User: The target is the DUF5004 domain-containing protein from Paenimyroides.
Target sequence: MKKLITLIFLTLICNAVNAQEINMVGQWKVKEIISPKAVENDNIRNMMNGLSESTFHLEQDNSIKITSLNPTEGFRYFTMMANDAIWNFKDNKLTLADKKSKRLIMKVSVSIKDGKTIFTFDETNLVVEVAKTE
Starting minibinder sequence: MTEKEIKVIIRAIKIANSVLRDESEEFKGYILEYFGMLFNLRKNGKATKKEKEVLRFIFTTAMQYLAENDEDPEEYEELREAWEKIEKQ

Predicted starting complex, target first:
Amino acid sequence: MKKLITLIFLTLICNAVNAQEINMVGQWKVKEIISPKAVENDNIRNMMNGLSESTFHLEQDNSIKITSLNPTEGFRYFTMMANDAIWNFKDNKLTLADKKSKRLIMKVSVSIKDGKTIFTFDETNLVVEVAKTE
Amino acid sequence: MTEKEIKVIIRAIKIANSVLRDESEEFKGYILEYFGMLFNLRKNGKATKKEKEVLRFIFTTAMQYLAENDEDPEEYEELREAWEKIEKQ
Repeated sequence: MKKLITLIFLTLICNAVNAQEINMVGQWKVKEIISPKAVENDNIRNMMNGLSESTFHLEQDNSIKITSLNPTEGFRYFTMMANDAIWNFKDNKLTLADKKSKRLIMKVSVSIKDGKTIFTFDETNLVVEVAKTE
Repeated sequence: MTEKEIKVIIRAIKIANSVLRDESEEFKGYILEYFGMLFNLRKNGKATKKEKEVLRFIFTTAMQYLAENDEDPEEYEELREAWEKIEKQ
């Protein structure tokens, strides 16, 4: 009796943890740039204008593509970081690595705050709210 | 600078960042500034003195990593050629 109840309880805990796991495959649309709010550098602001209307396409084969409804020149340079990259997701961290060399390109922390999904680009302190559209 | 030259600089930035990301808390804030620099390089066609100092740091870090890790010699040579051209400006 006790061993069966313990097994059922452990199974329920494992399922609850799995149910909280974010399925990263799909399209993640940027809804708002949370940080930084004020940018003095016009070139960085130009990049961020493109990012504010962007979508991160995380594919089943671990490929990534970053598109925008407003693909500014600075945004294009930002997306070139992801050229030939593969993504991986573990421990709430989305990592991008060069497909050929495996060198780590970028780390993105993924969190949920007030029901909203937040991407934090660790190396840049850029923080955005995203929503999965697929 | 041409888009091909910009792509080589971006590759150098990727390599340098892979080396530096865990070595300095001060580095974490600079990658956005590097993208701002790329816009100026594309628009202006050549680097300012300050931009050359930043590019020297990026290229020497990337090339040192490639040389020490016995990586693809064509990648090292491509970076070396691009840096030589920038430096001579």
Both the structures and the verdicts on binding discussed here are computed; none of them has been measured. Taking the starting design as the parent, what does N to D at position 40 do?

Reply: It is predicted to be tolerated, with no real change, so the parent stays as it is. Position 40 is on the binder's second helix, where N40 hydrogen-bonds to the target's N43. D40 is left with only a marginal contact there. The substitution adds a negative charge and loses the hydrogen bond, yet the prediction hardly moves, which suggests that this bond contributes little.

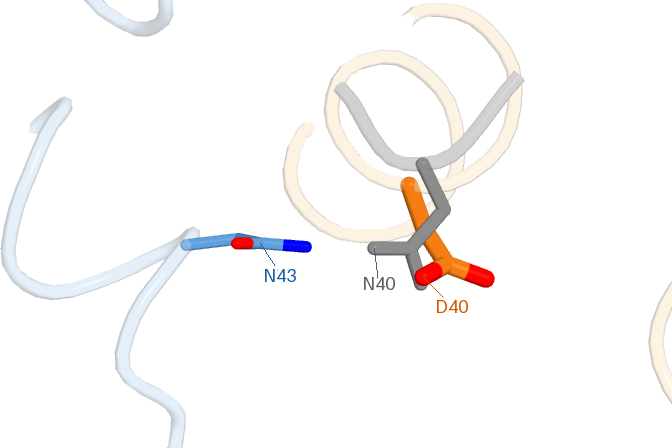
N to D at position 40, beside target residue N43; the old side chain is gray, the new one orange and the target blue. In every panel, a dashed line is a polar contact in that particular model; the text follows the consensus of the predictions, so the two can differ.

User: Next to it on the same helix is F39, which packs against target residues N43, N46 and E73. What about F to I at position 39?

Reply: The predicted effect is positive, and large. This variant becomes the parent. I39 keeps the contacts with N43, N46 and E73 and adds G74 and Y77. A likely reason is that a smaller, non-aromatic side chain suits this mixed surface better than a phenyl ring. Other contacts shift too: the binder's K14 trades its hydrogen bonds to the backbone of M80 and M81 for a salt bridge with D98 and packing on I105, while R42 no longer packs on Y77.

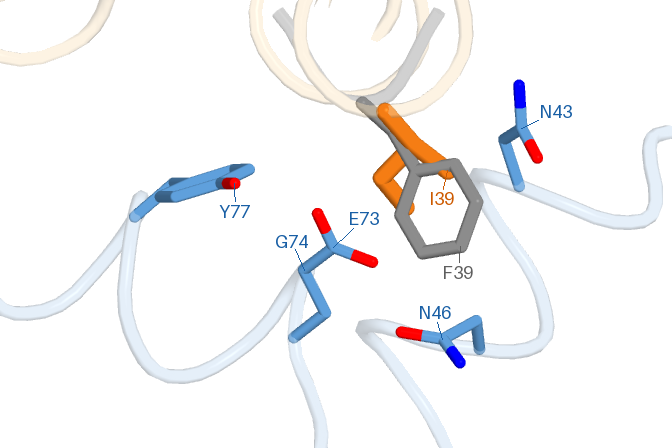
F to I at position 39, with target residues N43, N46, E73, G74 and Y77.

User: With I39 in the parent, consider the first helix. What does K to Y at position 7 do?

Reply: It is predicted to be harmless, neither better nor worse, and the parent is kept. K7 lies against the target's M80, and Y7 does the same. Both side chains are long enough to cover a methionine, which may be why exchanging a charge for an aromatic ring matters so little. K14 also regains a hydrogen bond to the backbone of M81, without visible benefit.

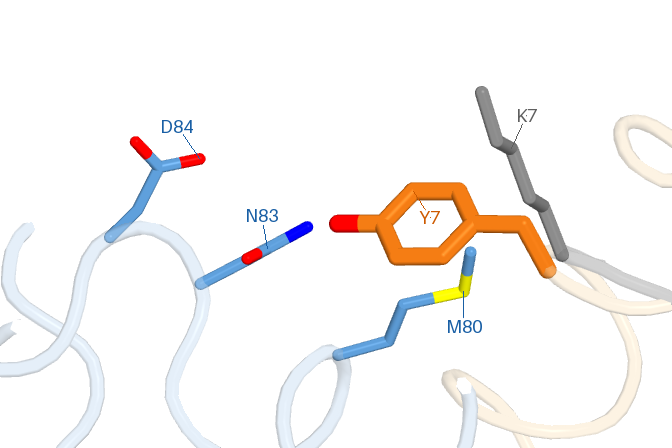
K to Y at position 7, near target residues M80, N83 and D84.

User: Back to position 40, this time with N to T. Does a smaller polar residue behave differently from D?

Reply: Not in the predictions: it is tolerated as well, at about the parent's level, and is not carried forward. T40 keeps the hydrogen bond to the target's N43 that D40 lost. Since keeping the bond and losing it come out alike, N43 seems to ask little of this position.

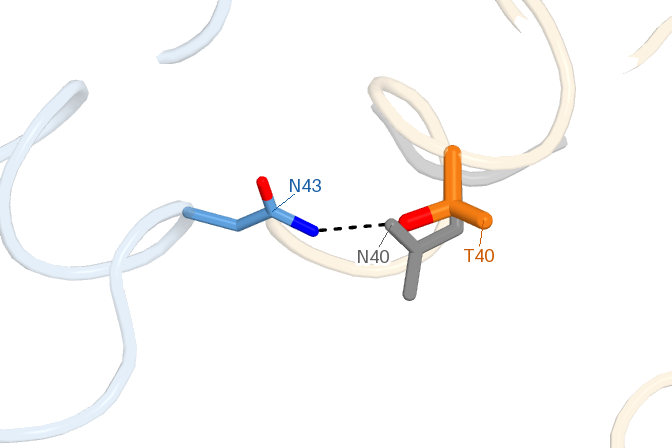
N to T at position 40, with target residue N43.

User: Y65, on the third helix, packs on the target's R103. What about Y to M at position 65?

Reply: No meaningful change in affinity is expected, and the parent stands. M65 still packs on R103, so a flexible, nonpolar side chain appears to replace the aromatic one adequately. F35 on the binder also picks up a contact with M47.

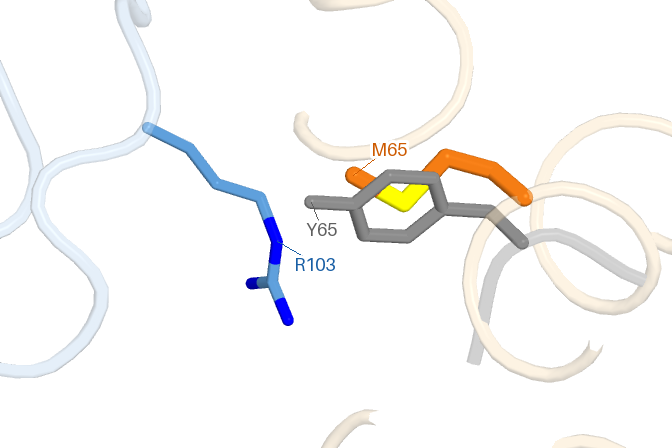
Y to M at position 65, with target residue R103.

User: R21, on the first helix, makes a salt bridge with the target's E123, hydrogen-bonds to the backbone of I105, and packs on L104 and E123. What happens with R to V at position 21?

Reply: Surprisingly little: the substitution is predicted to be tolerated, and the parent remains. V21 cannot form the salt bridge or the hydrogen bond, but it packs on L104, K107 and E123. Nonpolar contact may make up for the lost polar ones, especially as removing the arginine also removes a positive charge near K107.

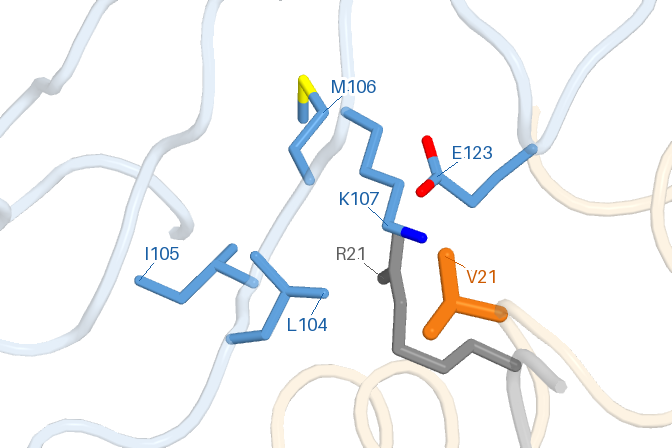
R to V at position 21, with target residues L104, I105, M106, K107 and E123.

User: E71 sits in a loop and forms a salt bridge with the target's R103. What does E to D at position 71 do?

Reply: It is computed to be neutral, so the parent is unchanged. D71 has the same charge but a shorter side chain, and it holds no steady contact with the target. The binder's E75 also pairs with R103, which may explain why losing one of the two acids is harmless.

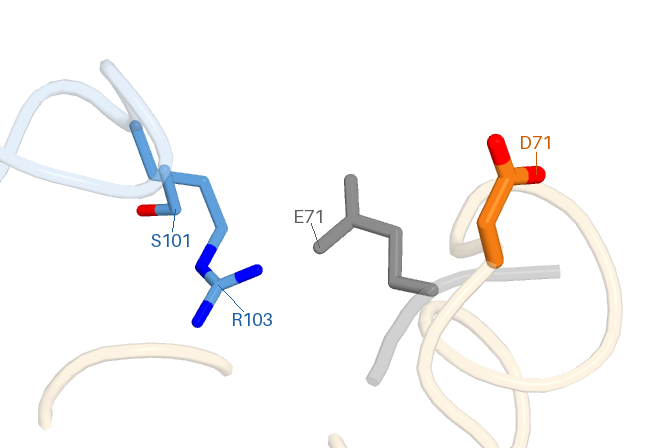
E to D at position 71, near target residues S101 and R103.

User: Near the start of the first helix, E3 forms a salt bridge with the target's R76. What about E to Y at position 3?

Reply: It is predicted to be neither helpful nor harmful, and the parent is kept. Y3 gives up the salt bridge and packs on Y77 and M80 instead. Aromatic packing against those residues plausibly offsets the lost charge pairing.

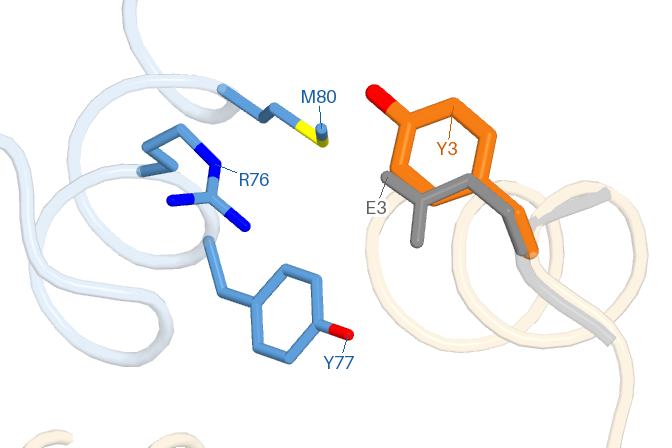
E to Y at position 3, with target residues R76, Y77 and M80.

User: G29, on the second helix, has no steady contact with the target. Can G to K at position 29 matter?

Reply: Yes, it is computed to be favorable, by a clear margin, and K29 joins the parent. The contacts do not explain this directly, because K29 does not touch the target either. One possible reason is that glycine is a poor helix former, so lysine may steady the helix. Elsewhere, K14 regains its hydrogen bond to the backbone of M81, and L32 exchanges a contact with M47 for one with F78.

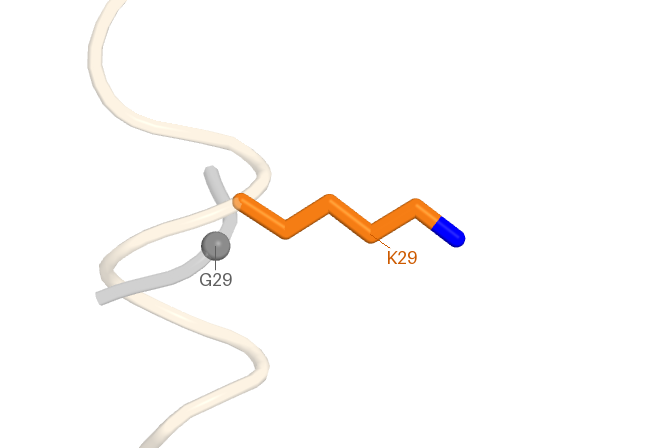
G to K at position 29, where no target residue is close enough to be drawn.

User: The parent now carries I39 and K29. On the first helix, I6 packs on the target's Y77. What does I to W at position 6 do?

Reply: It is predicted to be strongly damaging, and it is dropped. The model no longer settles on a reliable placement for the complex, so there are no new contacts to interpret. Tryptophan is much larger than isoleucine, and the space beside Y77 may not accommodate it.

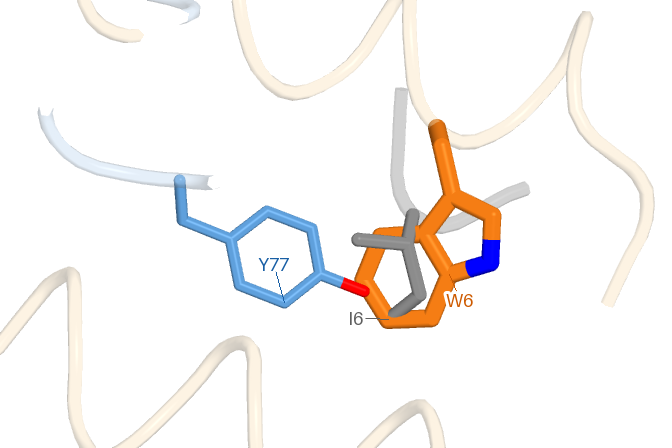
I to W at position 6, with target residue Y77.

User: F35, on the second helix, packs on the target's Y77, F78 and M81. What about F to L at position 35?

Reply: This one is expected to enhance affinity, again by a clear margin, and it becomes the parent. L35 keeps F78 and M81 but gives up Y77. The smaller side chain may let its neighbors settle closer, since the binder's I10 and I13 now both pack on M81, and I31 gains E123. K14 loses its hydrogen bond to the backbone of M81 and its salt bridge with D98, so the gain comes despite fewer polar contacts there.

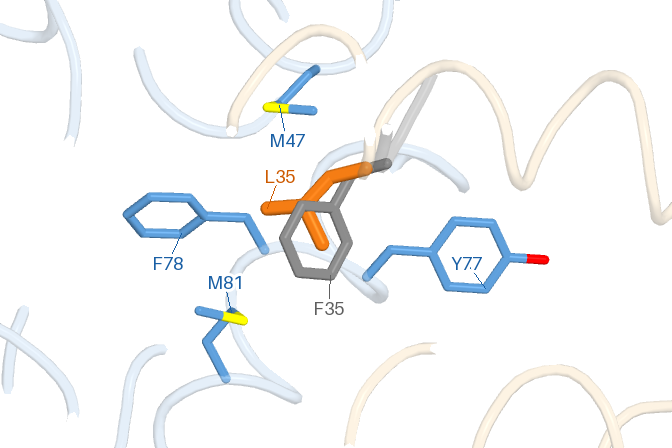
F to L at position 35, with target residues M47, Y77, F78 and M81.

User: Returning to position 3, what does E to K do, given that it reverses the charge facing R76?

Reply: It is predicted to be tolerated, with the parent unchanged. K3 loses the salt bridge and makes no steady contact with the target. Like charges repel, so a penalty might be expected, but none appears. As Y3 is also neutral, the salt bridge with R76 seems dispensable.

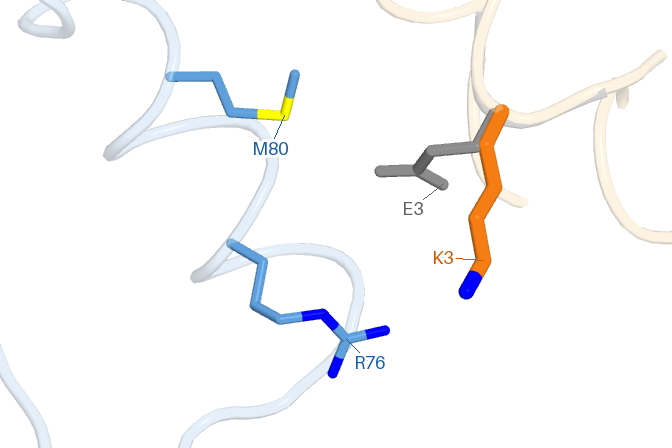
E to K at position 3, near target residues R76 and M80.

User: In the current parent, K14 packs on the target's M81 and I105. What about K to R at position 14?

Reply: The predicted effect is close to nil, and the parent stays. R14 keeps both packing contacts and adds hydrogen bonds to the backbone of M81 and N83, plus a salt bridge with D98. The contacts look richer, but the prediction does not reward them, and nothing in them says why.

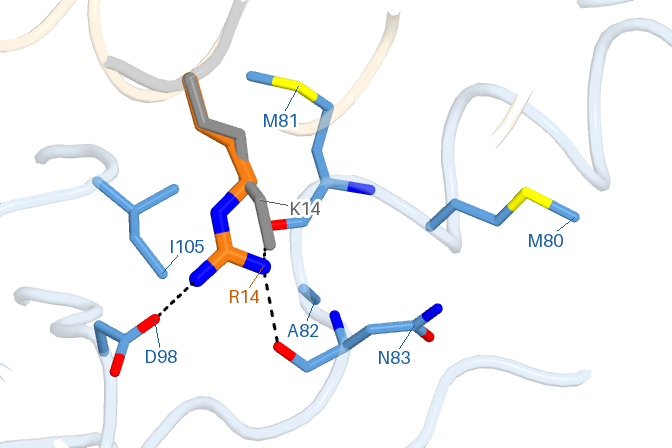
K to R at position 14, with target residues M80, M81, A82, N83, D98 and I105.

User: Position 6 again: does I to F, with a smaller ring than tryptophan's, behave differently?

Reply: No, it is also computed to be unfavorable, by a large margin, and is not kept. Here the model does show F6 packing on Y77, just as I6 does, so that contact alone cannot account for the drop. The binder's N17 and I31 lose their contacts with E123, while K14, L32 and R42 gain contacts. With both F and W faring badly, a bulky aromatic side chain seems ill suited to this spot.

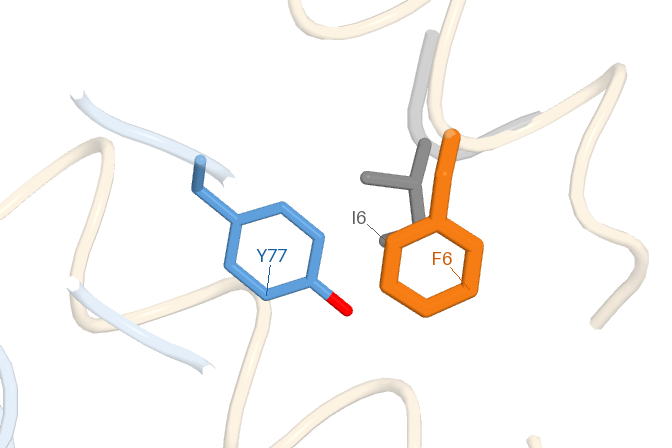
I to F at position 6, with target residue Y77.

User: K28, at the second helix, packs on the target's E123. What does K to R at position 28 do?

Reply: It is predicted to be harmless and makes no real difference, so the parent holds. R28 packs on E123 as K28 does, and the positive charge facing that acid is preserved, which fits the neutral result. N17 loses its contact with E123.

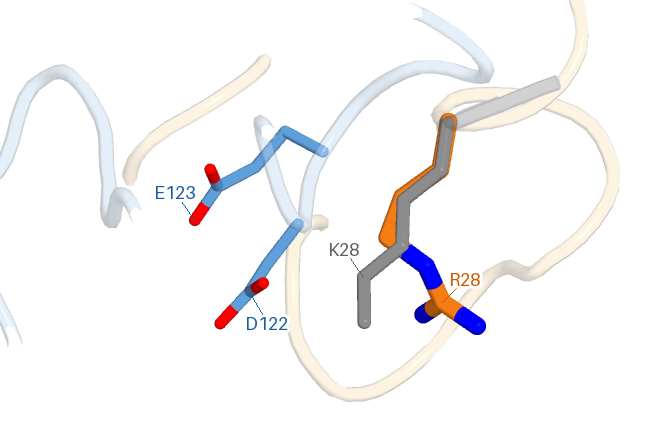
K to R at position 28, with target residues D122 and E123.

User: G36, on the second helix, uses its backbone to hydrogen-bond to the target's N43. What about G to A at position 36?

Reply: It is predicted to be tolerated, at the parent's level, and is not carried forward. A36 keeps the backbone hydrogen bond, and its small methyl group packs on N43 and I44. That extra contact brings no predicted gain, though it shows there is room for a methyl group.

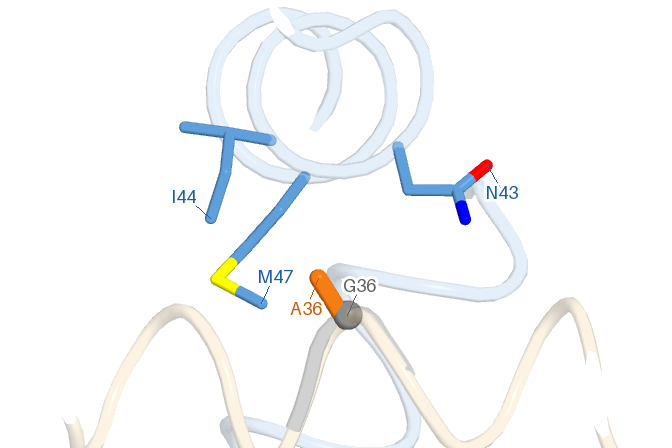
G to A at position 36, with target residues N43, I44 and M47.

User: And N to E at position 69, on the third helix, where N69 has no steady contact with the target?

Reply: It is computed to be neutral, and the parent is retained. E69 does not reach the target either, so a new negative charge at this distance appears to have little influence.

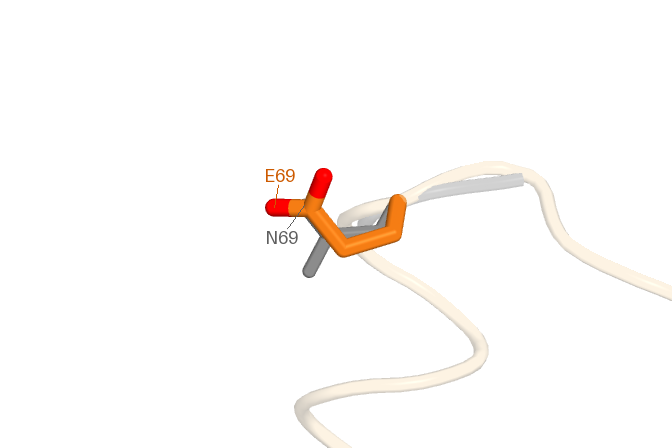
N to E at position 69, where no target residue is close enough to be drawn.

User: Which design is the best overall?

Reply: The best is the parent carrying I39, K29 and L35, which is predicted to be far better than the starting design.
Final sequence: MTEKEIKVIIRAIKIANSVLRDESEEFKKYILEYLGMLINLRKNGKATKKEKEVLRFIFTTAMQYLAENDEDPEEYEELREAWEKIEKQ
Its modelled interface is confident. The nonpolar core is formed by I6, I10, I13, L32, L35, L38 and I39 of the binder, against Y77, F78, M81 and neighboring target residues. Around it, E3 pairs with R76, R21 with E123, and E71 and E75 with R103.

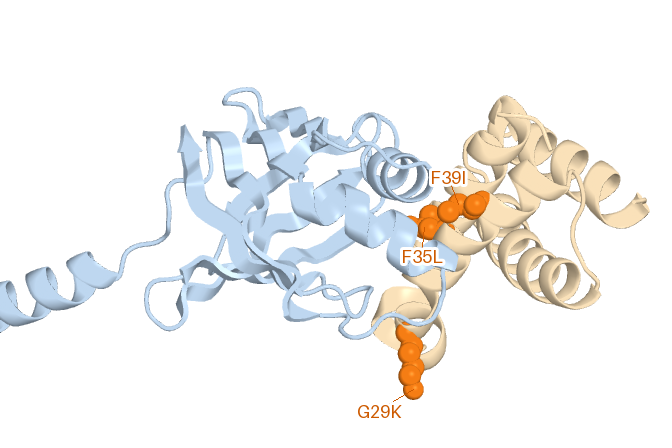
The whole final complex, with the target pale blue, the binder pale orange, and the side chains that differ from the start shown as orange spheres.

User: So what does this target want from a binder?

Reply: The predictions favor compact aliphatic side chains where the first two helices meet the target's Y77, F78 and M81. Position 6 is the most sensitive one tested: keep isoleucine there and avoid phenylalanine and tryptophan. Position 39 favors isoleucine over phenylalanine, strongly, and position 35 favors leucine over phenylalanine, though only one replacement was tried at each. I10, I13, L32 and L38 also belong to this nonpolar surface, but they were never varied, so their importance is inferred from contacts alone.

This is not a rule against aromatics everywhere, as tyrosine is tolerated at positions 3 and 7, nearer the edge.

The polar rim is forgiving. Single losses of the salt bridges from E3, R21 or E71 cost nothing noticeable, and neither does losing the hydrogen bond from N40. Position 14 accepts lysine or arginine, and position 28 does too, facing E123. These results come from one substitution at a time, so removing several charge pairs together could still be harmful.

Finally, a residue need not touch the target to matter. Lysine is favored over glycine at position 29, perhaps by steadying the helix, but G36 gains nothing from alanine, so not every helical glycine needs replacing.